# Fitting a nanobody to a helix and its neighboring loops

Alanines give a binder little to grip, and glycine has no side chain at all. On the bacterial enzyme 7-carboxy-7-deazaguanine synthase, the site considered here mixed such small residues with aromatic and charged ones where a helix ran into a loop. The chemical problem was to cover nonpolar surface without leaving the polar groups beside it short of partners.

Target sequence: MSKTYRVNDIFYSLQGEGRNTGRAAVFVRFSGCNLRCPFCDTDFTNYEELTASKILSRMKELSYLCTEGMPMVVLTGGEPTLQADEALIDYIHAAGFSFVAMESNGTHEPPKNLDWLTVSPKGNVTIKHCNELKVLFDGSTDPQRYEINAGLYYLQPLDSGEKKVNVRIMRQCVDYIMRHPQWRLSLQTHKLIGVK

Starting nanobody: QWQLVESGGGLVQAGGSLRLSCTASGFTFSAYTMGWYRQTAGNEREWVAFIQTDGKLNYADSVKGRFTISRDNAKNTVYLQMNSLKPEDTAVYYCAAFNLDDDPDTHWGQGTPVTVSS

This is the structural model for those sequences.
Amino acid sequence: MSKTYRVNDIFYSLQGEGRNTGRAAVFVRFSGCNLRCPFCDTDFTNYEELTASKILSRMKELSYLCTEGMPMVVLTGGEPTLQADEALIDYIHAAGFSFVAMESNGTHEPPKNLDWLTVSPKGNVTIKHCNELKVLFDGSTDPQRYEINAGLYYLQPLDSGEKKVNVRIMRQCVDYIMRHPQWRLSLQTHKLIGVK
Amino acid sequence: QWQLVESGGGLVQAGGSLRLSCTASGFTFSAYTMGWYRQTAGNEREWVAFIQTDGKLNYADSVKGRFTISRDNAKNTVYLQMNSLKPEDTAVYYCAAFNLDDDPDTHWGQGTPVTVSS
Repeated sequence: MSKTYRVNDIFYSLQGEGRNTGRAAVFVRFSGCNLRCPFCDTDFTNYEELTASKILSRMKELSYLCTEGMPMVVLTGGEPTLQADEALIDYIHAAGFSFVAMESNGTHEPPKNLDWLTVSPKGNVTIKHCNELKVLFDGSTDPQRYEINAGLYYLQPLDSGEKKVNVRIMRQCVDYIMRHPQWRLSLQTHKLIGVK
Repeated sequence: QWQLVESGGGLVQAGGSLRLSCTASGFTFSAYTMGWYRQTAGNEREWVAFIQTDGKLNYADSVKGRFTISRDNAKNTVYLQMNSLKPEDTAVYYCAAFNLDDDPDTHWGQGTPVTVSS
């Protein structure tokens, strides 16, 4: 009878990107996405079907690593807006988590009860507002092409898999930010320090 | 048949206080997470505070420090003490209950209106 969610993974790490970089976080990675992105580095075909109760139970187990306070929560995945609903986020809040963030491609309206919305566009963005816009920078496309009102604007240099290309993209990204200072640099800091 | 019945709403001036009560029947009250939500005209219902079966609390940022949720399992009652009220707190306040393991769908009260005048 209970609703189930397709969940790829639930794990405890640090948020490595954007405004919340460096915060301890429980990640809930949903399976399934409405886009096929060339830059996606996650296989979302593996999943379990979990009730909200089972999701919360695993999140609570992971949070026992915290001796003080509560970690933030990051709802991510493929595309979490396909599955995450207001009820789930209410349950997460009821369990004592005070800050629930979502990472979305911006193609569907998110639940209204999120504490933080990051939009990382992969194509056309249909939603009009978010807390932060994080645009992947490849050196060739205009990062200002999206019509969305964000509180913060981040550029994240593409990890191409090749060191020389990455150095060039990084230089171009830095140059762009210096010319357009409303944009901030977002790095994948979890890759630098080797955490999941 | 289960019931959640809110009381204590009314009209109060800004800076004032109200205490809401919600009395439950028809289920094992001590086994449920209890909460308060509110709804302003033209908007969706939003959470205000939760209290778990073991007494652990959480509050929405907008009410933190001003509102206190508590429960009395012997009286099957959950309370919301609302202090330092602001016009923005004007809403219909709803009592809510759920048990994620046995009865995850949220049960709602009828609501009690609160008006905070400036």

All structures and binding outcomes here were computed predictions, not measurements. Residues are numbered sequentially along each chain, without an antibody numbering scheme.

In the starting model, the nanobody's framework residues Y37 and W47 hydrogen-bonded to target D90 and H93, respectively. Its CDR2 loop lay across the end of that helix, and CDR3 reached target Y91 and S53. Each round made substitutions in the template, meaning the best design up to that point.

## CDR3 beside the target helices

Round 1 combined L100→M, D101→T and T106→G in CDR3 and was predicted to weaken binding greatly. L100 had rested against target S53, L56 and Y91, D101 had hydrogen-bonded to S53, and T106 had no consistent partner. The variant could not be placed reliably on the target, so the loss could not be traced to any one change. The starting design remained the template.

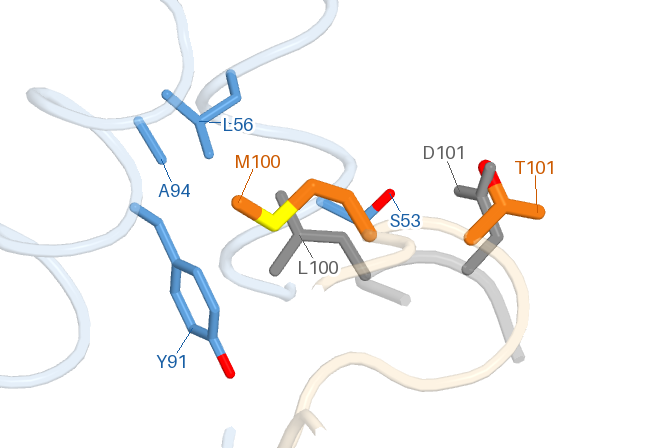
L100→M and D101→T near target S53, L56, Y91 and A94, with old side chains in gray, new ones in orange and target residues in blue. Each close-up shows one of several predicted models, with close polar atoms joined by dashes; the description keeps to bonds found in a majority of the models.

In round 2, L57→I in CDR2 joined F98→I and P104→D in CDR3, and the set was predicted to strengthen binding. Position 57 made no lasting contact in either form, and I98 lay against target Y91 as F98 had. P104's backbone hydrogen bond to Y91 gave way to a bond from D104 to target S2, a natural partner for a carboxylate.

Elsewhere, L100 gained contact with target A94 and A95, and W47 with target S98, while Q52 stopped pressing on A94 and D101 lost its bond to S53. No single substitution could be credited, and all three entered the template.

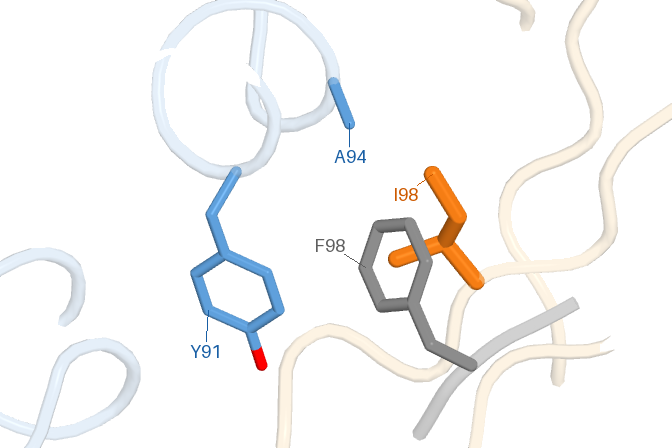
F98→I beside target Y91 and A94.

Round 3 made L100→I alone, which was predicted to weaken binding sharply. Leucine had covered target A94 and A95, whereas the isoleucine variant had no dependable bound structure. The two residues are isomers, so the likely issue was shape: isoleucine branches closer to the backbone and may have fitted the alanines poorly or altered the loop.

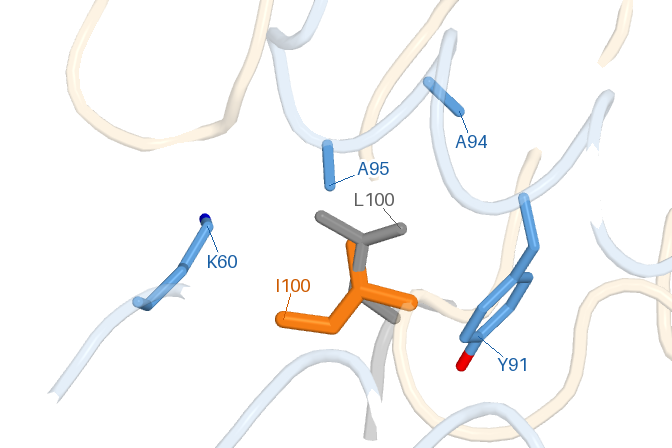
L100→I, overlaid on the template's pose, near target K60, Y91, A94 and A95.

## Around the end of the helix

Round 4 brought together N58→Q and Y59→K in CDR2 and D102→T in CDR3, and predicted binding was much weaker. N58 had hydrogen-bonded to target S98 and the backbone of H93 while touching G96. The longer glutamine kept only the G96 contact, and K59 lost the tyrosine's faint touch on S98. T102 and D104 made backbone hydrogen bonds to target Y91, but D104 let go of S2. The lost bonds at position 58 were one plausible cause among several.

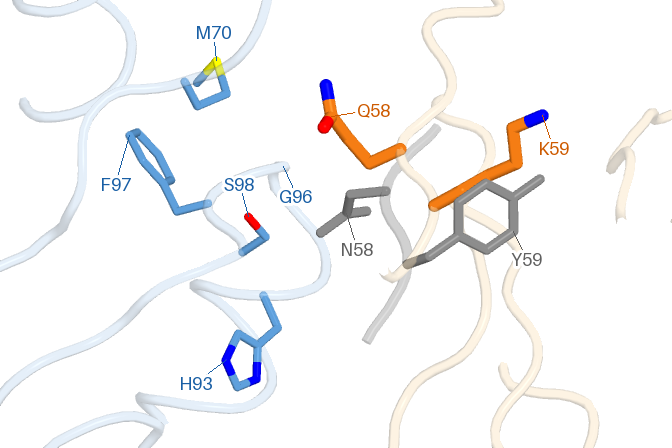
N58→Q and Y59→K near target H93, G96, F97 and S98.

I98→F, in round 5, was predicted to strengthen binding. Isoleucine at this CDR3 position had reached only target Y91, while phenylalanine, the starting residue, spread across D90, Y91 and A94. The broad, flat ring probably covered this face of the helix better. F98 was carried forward with I57 and D104.

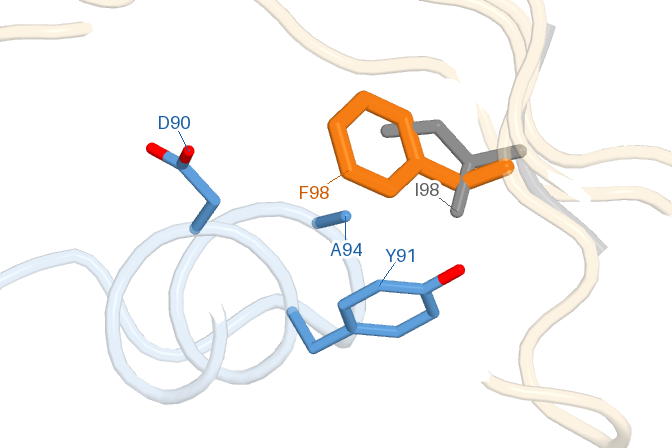
I98→F against target D90, Y91 and A94.

Round 6 tried Q52→L in CDR2, a change predicted to weaken binding. Glutamine had hydrogen-bonded to target K60 and the backbone of A95. Leucine still rested on A95, but its side chain could form no such bonds, and N58 also lost its link to target S98. This spot appeared to need a polar tip as well as bulk.

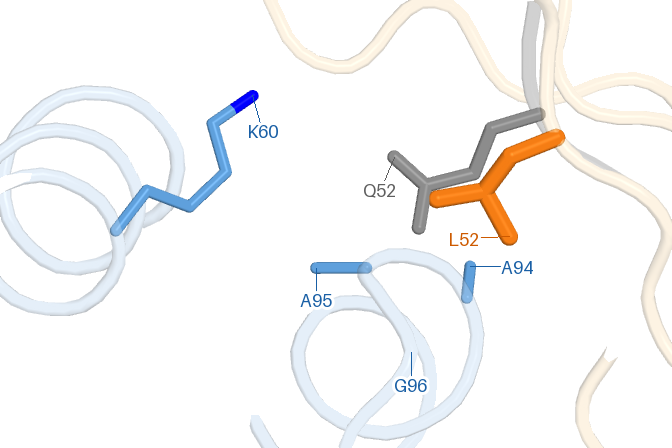
Q52→L near target K60, A94, A95 and G96.

Round 7 changed all three CDRs with T33→Y, F50→H and D104→Y, and was predicted to weaken binding severely. T33 had touched target A94, F50 had covered H93 and A94, and D104 had hydrogen-bonded to S2. No trustworthy complex emerged. Crowding by the tyrosines or a more polar ring at position 50 could each have contributed.

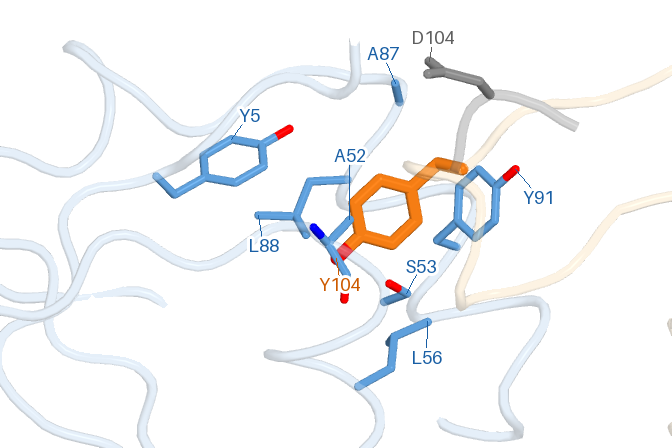
D104→Y, overlaid on the template's pose, near target Y5, A52, S53 and Y91.

## CDR3 over target Y91

With N99→M in round 8, predicted binding weakened greatly. N99 had only grazed target Y91, yet the variant had no reliable placement. The contacts did not explain this. Asparagine often shapes loops by bonding to nearby backbone, so a role within CDR3 was one possibility.

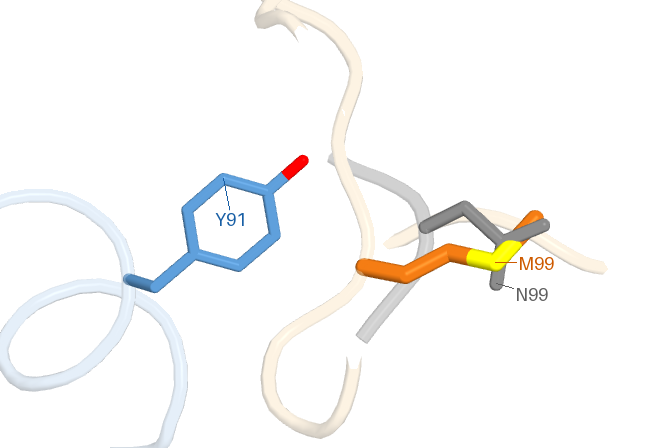
N99→M beside target Y91, overlaid on the template's pose.

Round 9 combined N99→Y, L100→G and D103→N, which were predicted to weaken binding by a wide margin. Unlike N99, the other two residues had been well engaged: L100 covered target Y91, A94 and A95, and D103 hydrogen-bonded to A52, S53 and Y91. Glycine removed a nonpolar side chain and asparagine removed a charge, but the variant's position was too uncertain to show what followed from either.

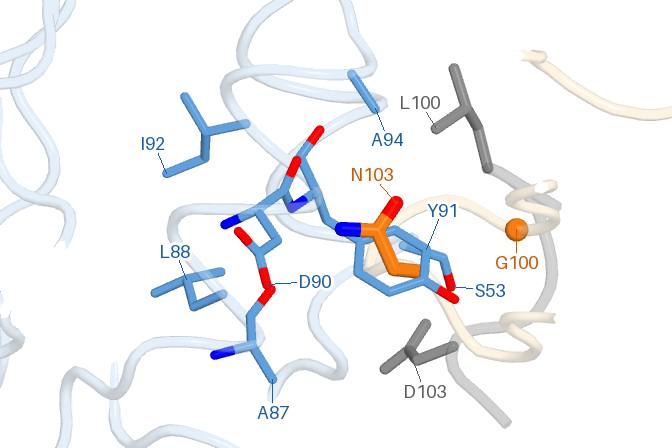
D103→N and L100→G, overlaid on the template's pose, near target S53, D90, Y91 and A94.

## CDR2 and the loop after the helix

N58→T was the only substitution in round 10, and it was predicted to weaken binding substantially. Threonine touched target G96 and S98 but reproduced none of asparagine's hydrogen bonds, suggesting that its hydroxyl lacked the necessary reach or geometry. CDR3 contacts shifted too: L100 left target Y91, and D103 loosened its hold on S53 while settling against Y91.

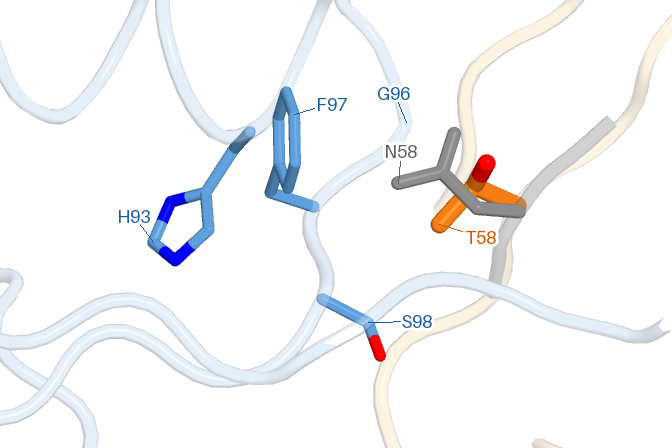
N58→T beside target H93, G96, F97 and S98.

Round 11 introduced T33→F, N58→L and D101→L, and the prediction was far weaker binding. T33 had met target A94, and D101 had only skimmed S53. Leucine is close to asparagine in size but could not supply N58's side-chain bonds to target H93 and S98. That fitted the earlier results at position 58, although three changes and no credible bound model left the cause open.

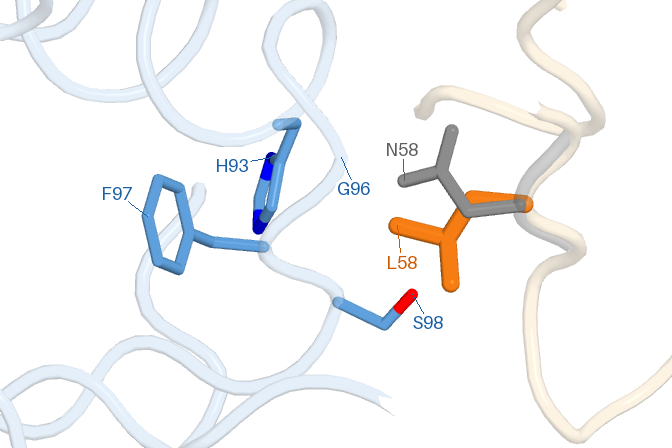
N58→L, overlaid on the template's pose, near target H93, G96, F97 and S98.

## Along the length of CDR3

In round 12, N99→Y, D101→A and D105→I together were predicted to weaken binding greatly. All three original residues had made only glancing contact, N99 and D105 with target Y91 and D101 with S53. The variant could not be positioned with confidence. Such light contacts did not account for the loss, which may have reflected a change in the loop's shape or charge.

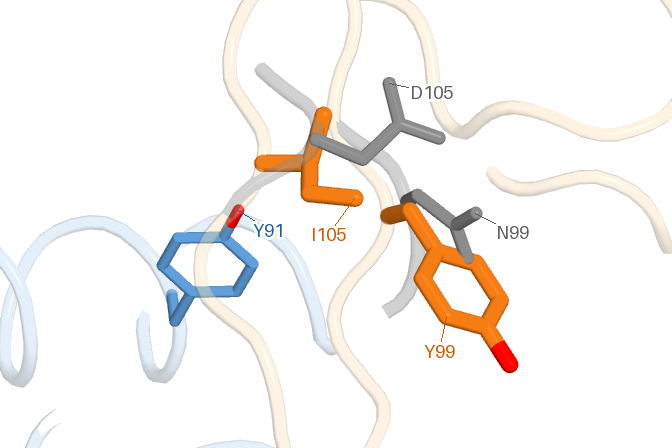
N99→Y and D105→I near target Y91, overlaid on the template's pose.

Round 13 installed three aromatic residues through N99→W, L100→W and D104→F, and predicted binding fell steeply. The changes replaced the leucine lying over target Y91, A94 and A95 and removed the carboxylate beside S2. The large rings may have been hard to accommodate, but there was no dependable complex in which to check.

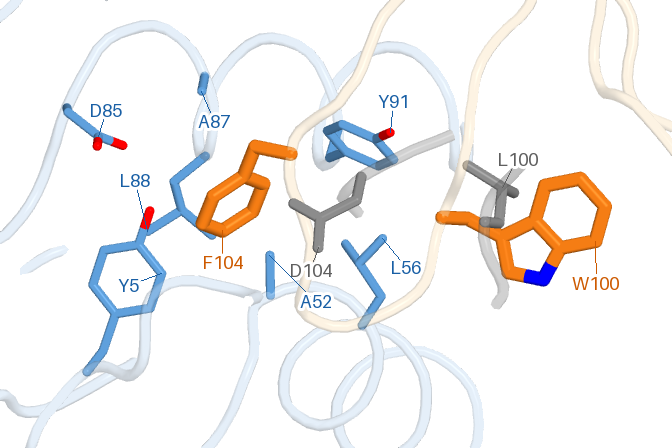
L100→W and D104→F, overlaid on the template's pose, near target Y5, A52, L56 and Y91.

The substitution in round 14, F98→L, was predicted to weaken binding. Leucine kept the contact with target Y91 but gave up D90 and A94, the same pattern that isoleucine had shown. Being hydrophobic was apparently not enough here, since neither aliphatic side chain matched the ring's coverage.

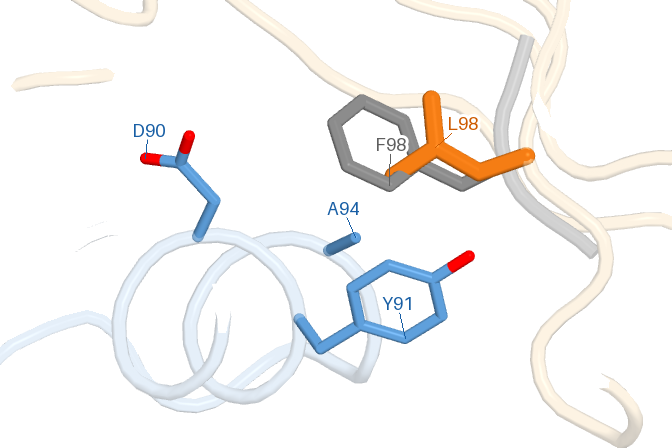
F98→L against target D90, Y91 and A94.

## Across the CDR2 and CDR3 faces

Round 15 tested N58→F, which was predicted to weaken binding sharply. The ring touched target G96, but the hydrogen bonds to H93 and S98 were gone. The framework bonds from Y37 to target D90 and from W47 to H93 also disappeared, as did Q52's packing against A95. A bulky residue here may have nudged the nanobody out of register.

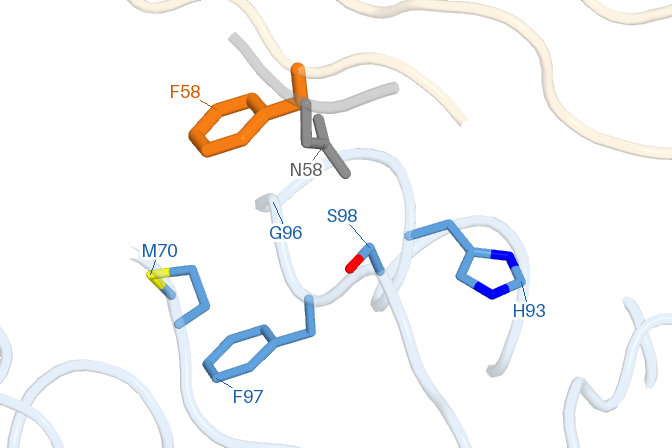
N58→F near target M70, H93, G96, F97 and S98.

For round 16, Y59→S in CDR2 accompanied L100→I and T106→V in CDR3, giving much weaker predicted binding. Y59 had only brushed target S98, but T106 had hydrogen-bonded to Y91, and valine lacks threonine's hydroxyl. The variant had no convincing bound arrangement. L100→I had been costly by itself on an earlier template and may have been enough to explain this result.

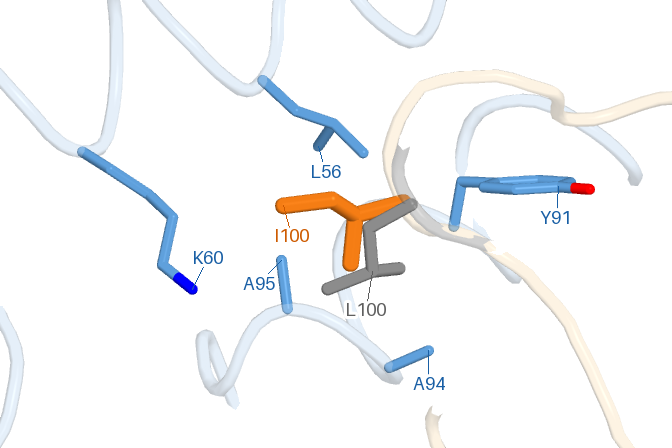
L100→I, overlaid on the template's pose, near target L56, K60, Y91, A94 and A95.

Round 17 made N99→R in CDR3 and was predicted to weaken binding severely. A long, positive side chain replaced a small amide that had scarcely met target Y91, and the variant's placement was uncertain. Because neutral methionine had also fared badly, losing asparagine's size or bonding pattern seemed a likelier cause than charge alone.

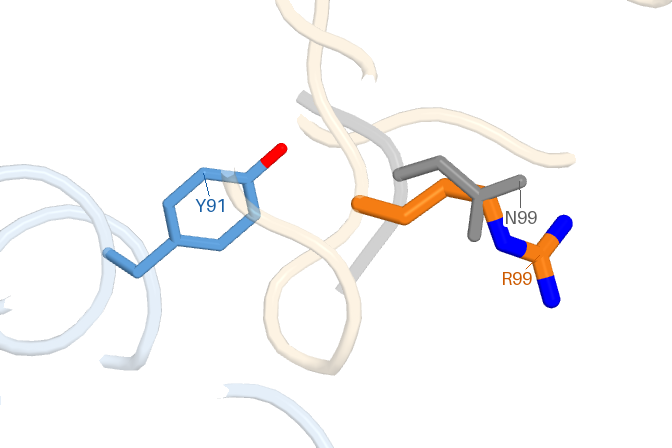
N99→R beside target Y91, overlaid on the template's pose.

Round 18 combined Q52→L, F98→I and D102→T, a set predicted to weaken binding. L52 lay against target A94, A95 and G96 but lacked glutamine's bonds to K60 and the A95 backbone. I98 reached only target Y91, T102 stayed at the margin, and N58 traded its bond to target S98 for one to the F97 backbone. The result agreed with the single substitutions at positions 52 and 98, and the template was kept.

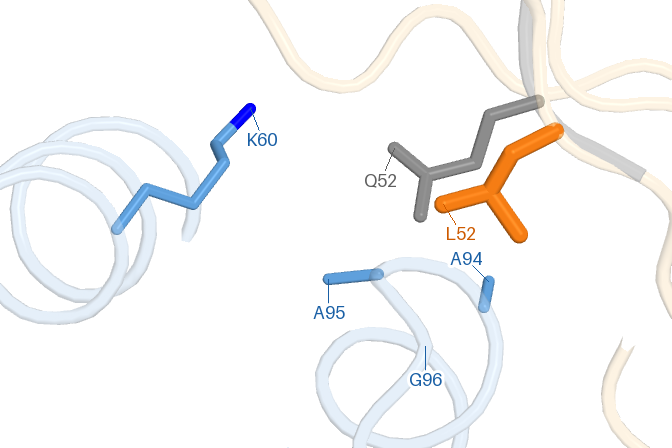
Q52→L beside target K60, A94, A95 and G96.

## The whole interface

The best design was the template from round 5: QWQLVESGGGLVQAGGSLRLSCTASGFTFSAYTMGWYRQTAGNEREWVAFIQTDGKINYADSVKGRFTISRDNAKNTVYLQMNSLKPEDTAVYYCAAFNLDDDDDTHWGQGTPVTVSS

It differed from the start only by L57→I and P104→D, yet it was predicted to bind far more strongly, with a confidently modeled interface. D104 contacted the target and I57 did not, but the two were never tested separately.

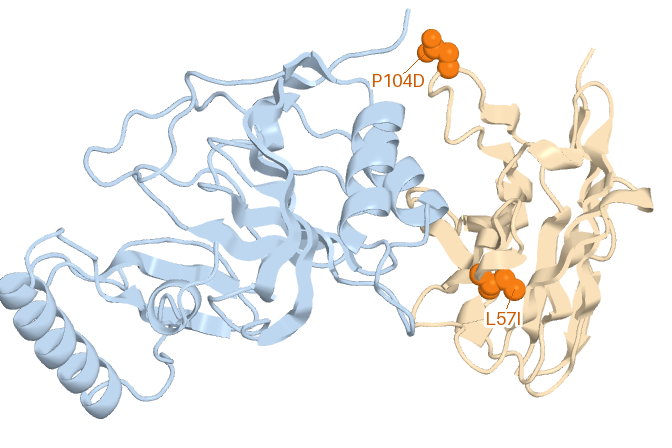
The final complex, with the target in pale blue, the nanobody in pale orange and the side chains changed from the start, I57 and D104, as orange spheres.

The predictions favored a closely fitted nonpolar center: an aromatic ring at nanobody position 98 spanning target D90, Y91 and A94, and leucine at 100 over Y91, A94 and A95. Beside it they favored amides, with glutamine at 52 reaching target K60 and the A95 backbone, and asparagine at 58 bridging the H93 backbone and S98.

The best model also had nanobody D103 bonding to target A52 and S53, D104 to S2 and T106 to Y91, with T33 and F50 against A94, though these positions were only varied in groups. Framework Y37 and W47 held the helix and were never substituted.

The predictions argued against aliphatic replacements at 98, isoleucine at 100, leucine at 52, and longer, branched or aromatic side chains at 58. They also favored keeping N99: it made little contact with the target, yet every variant that replaced it was predicted to bind far more weakly.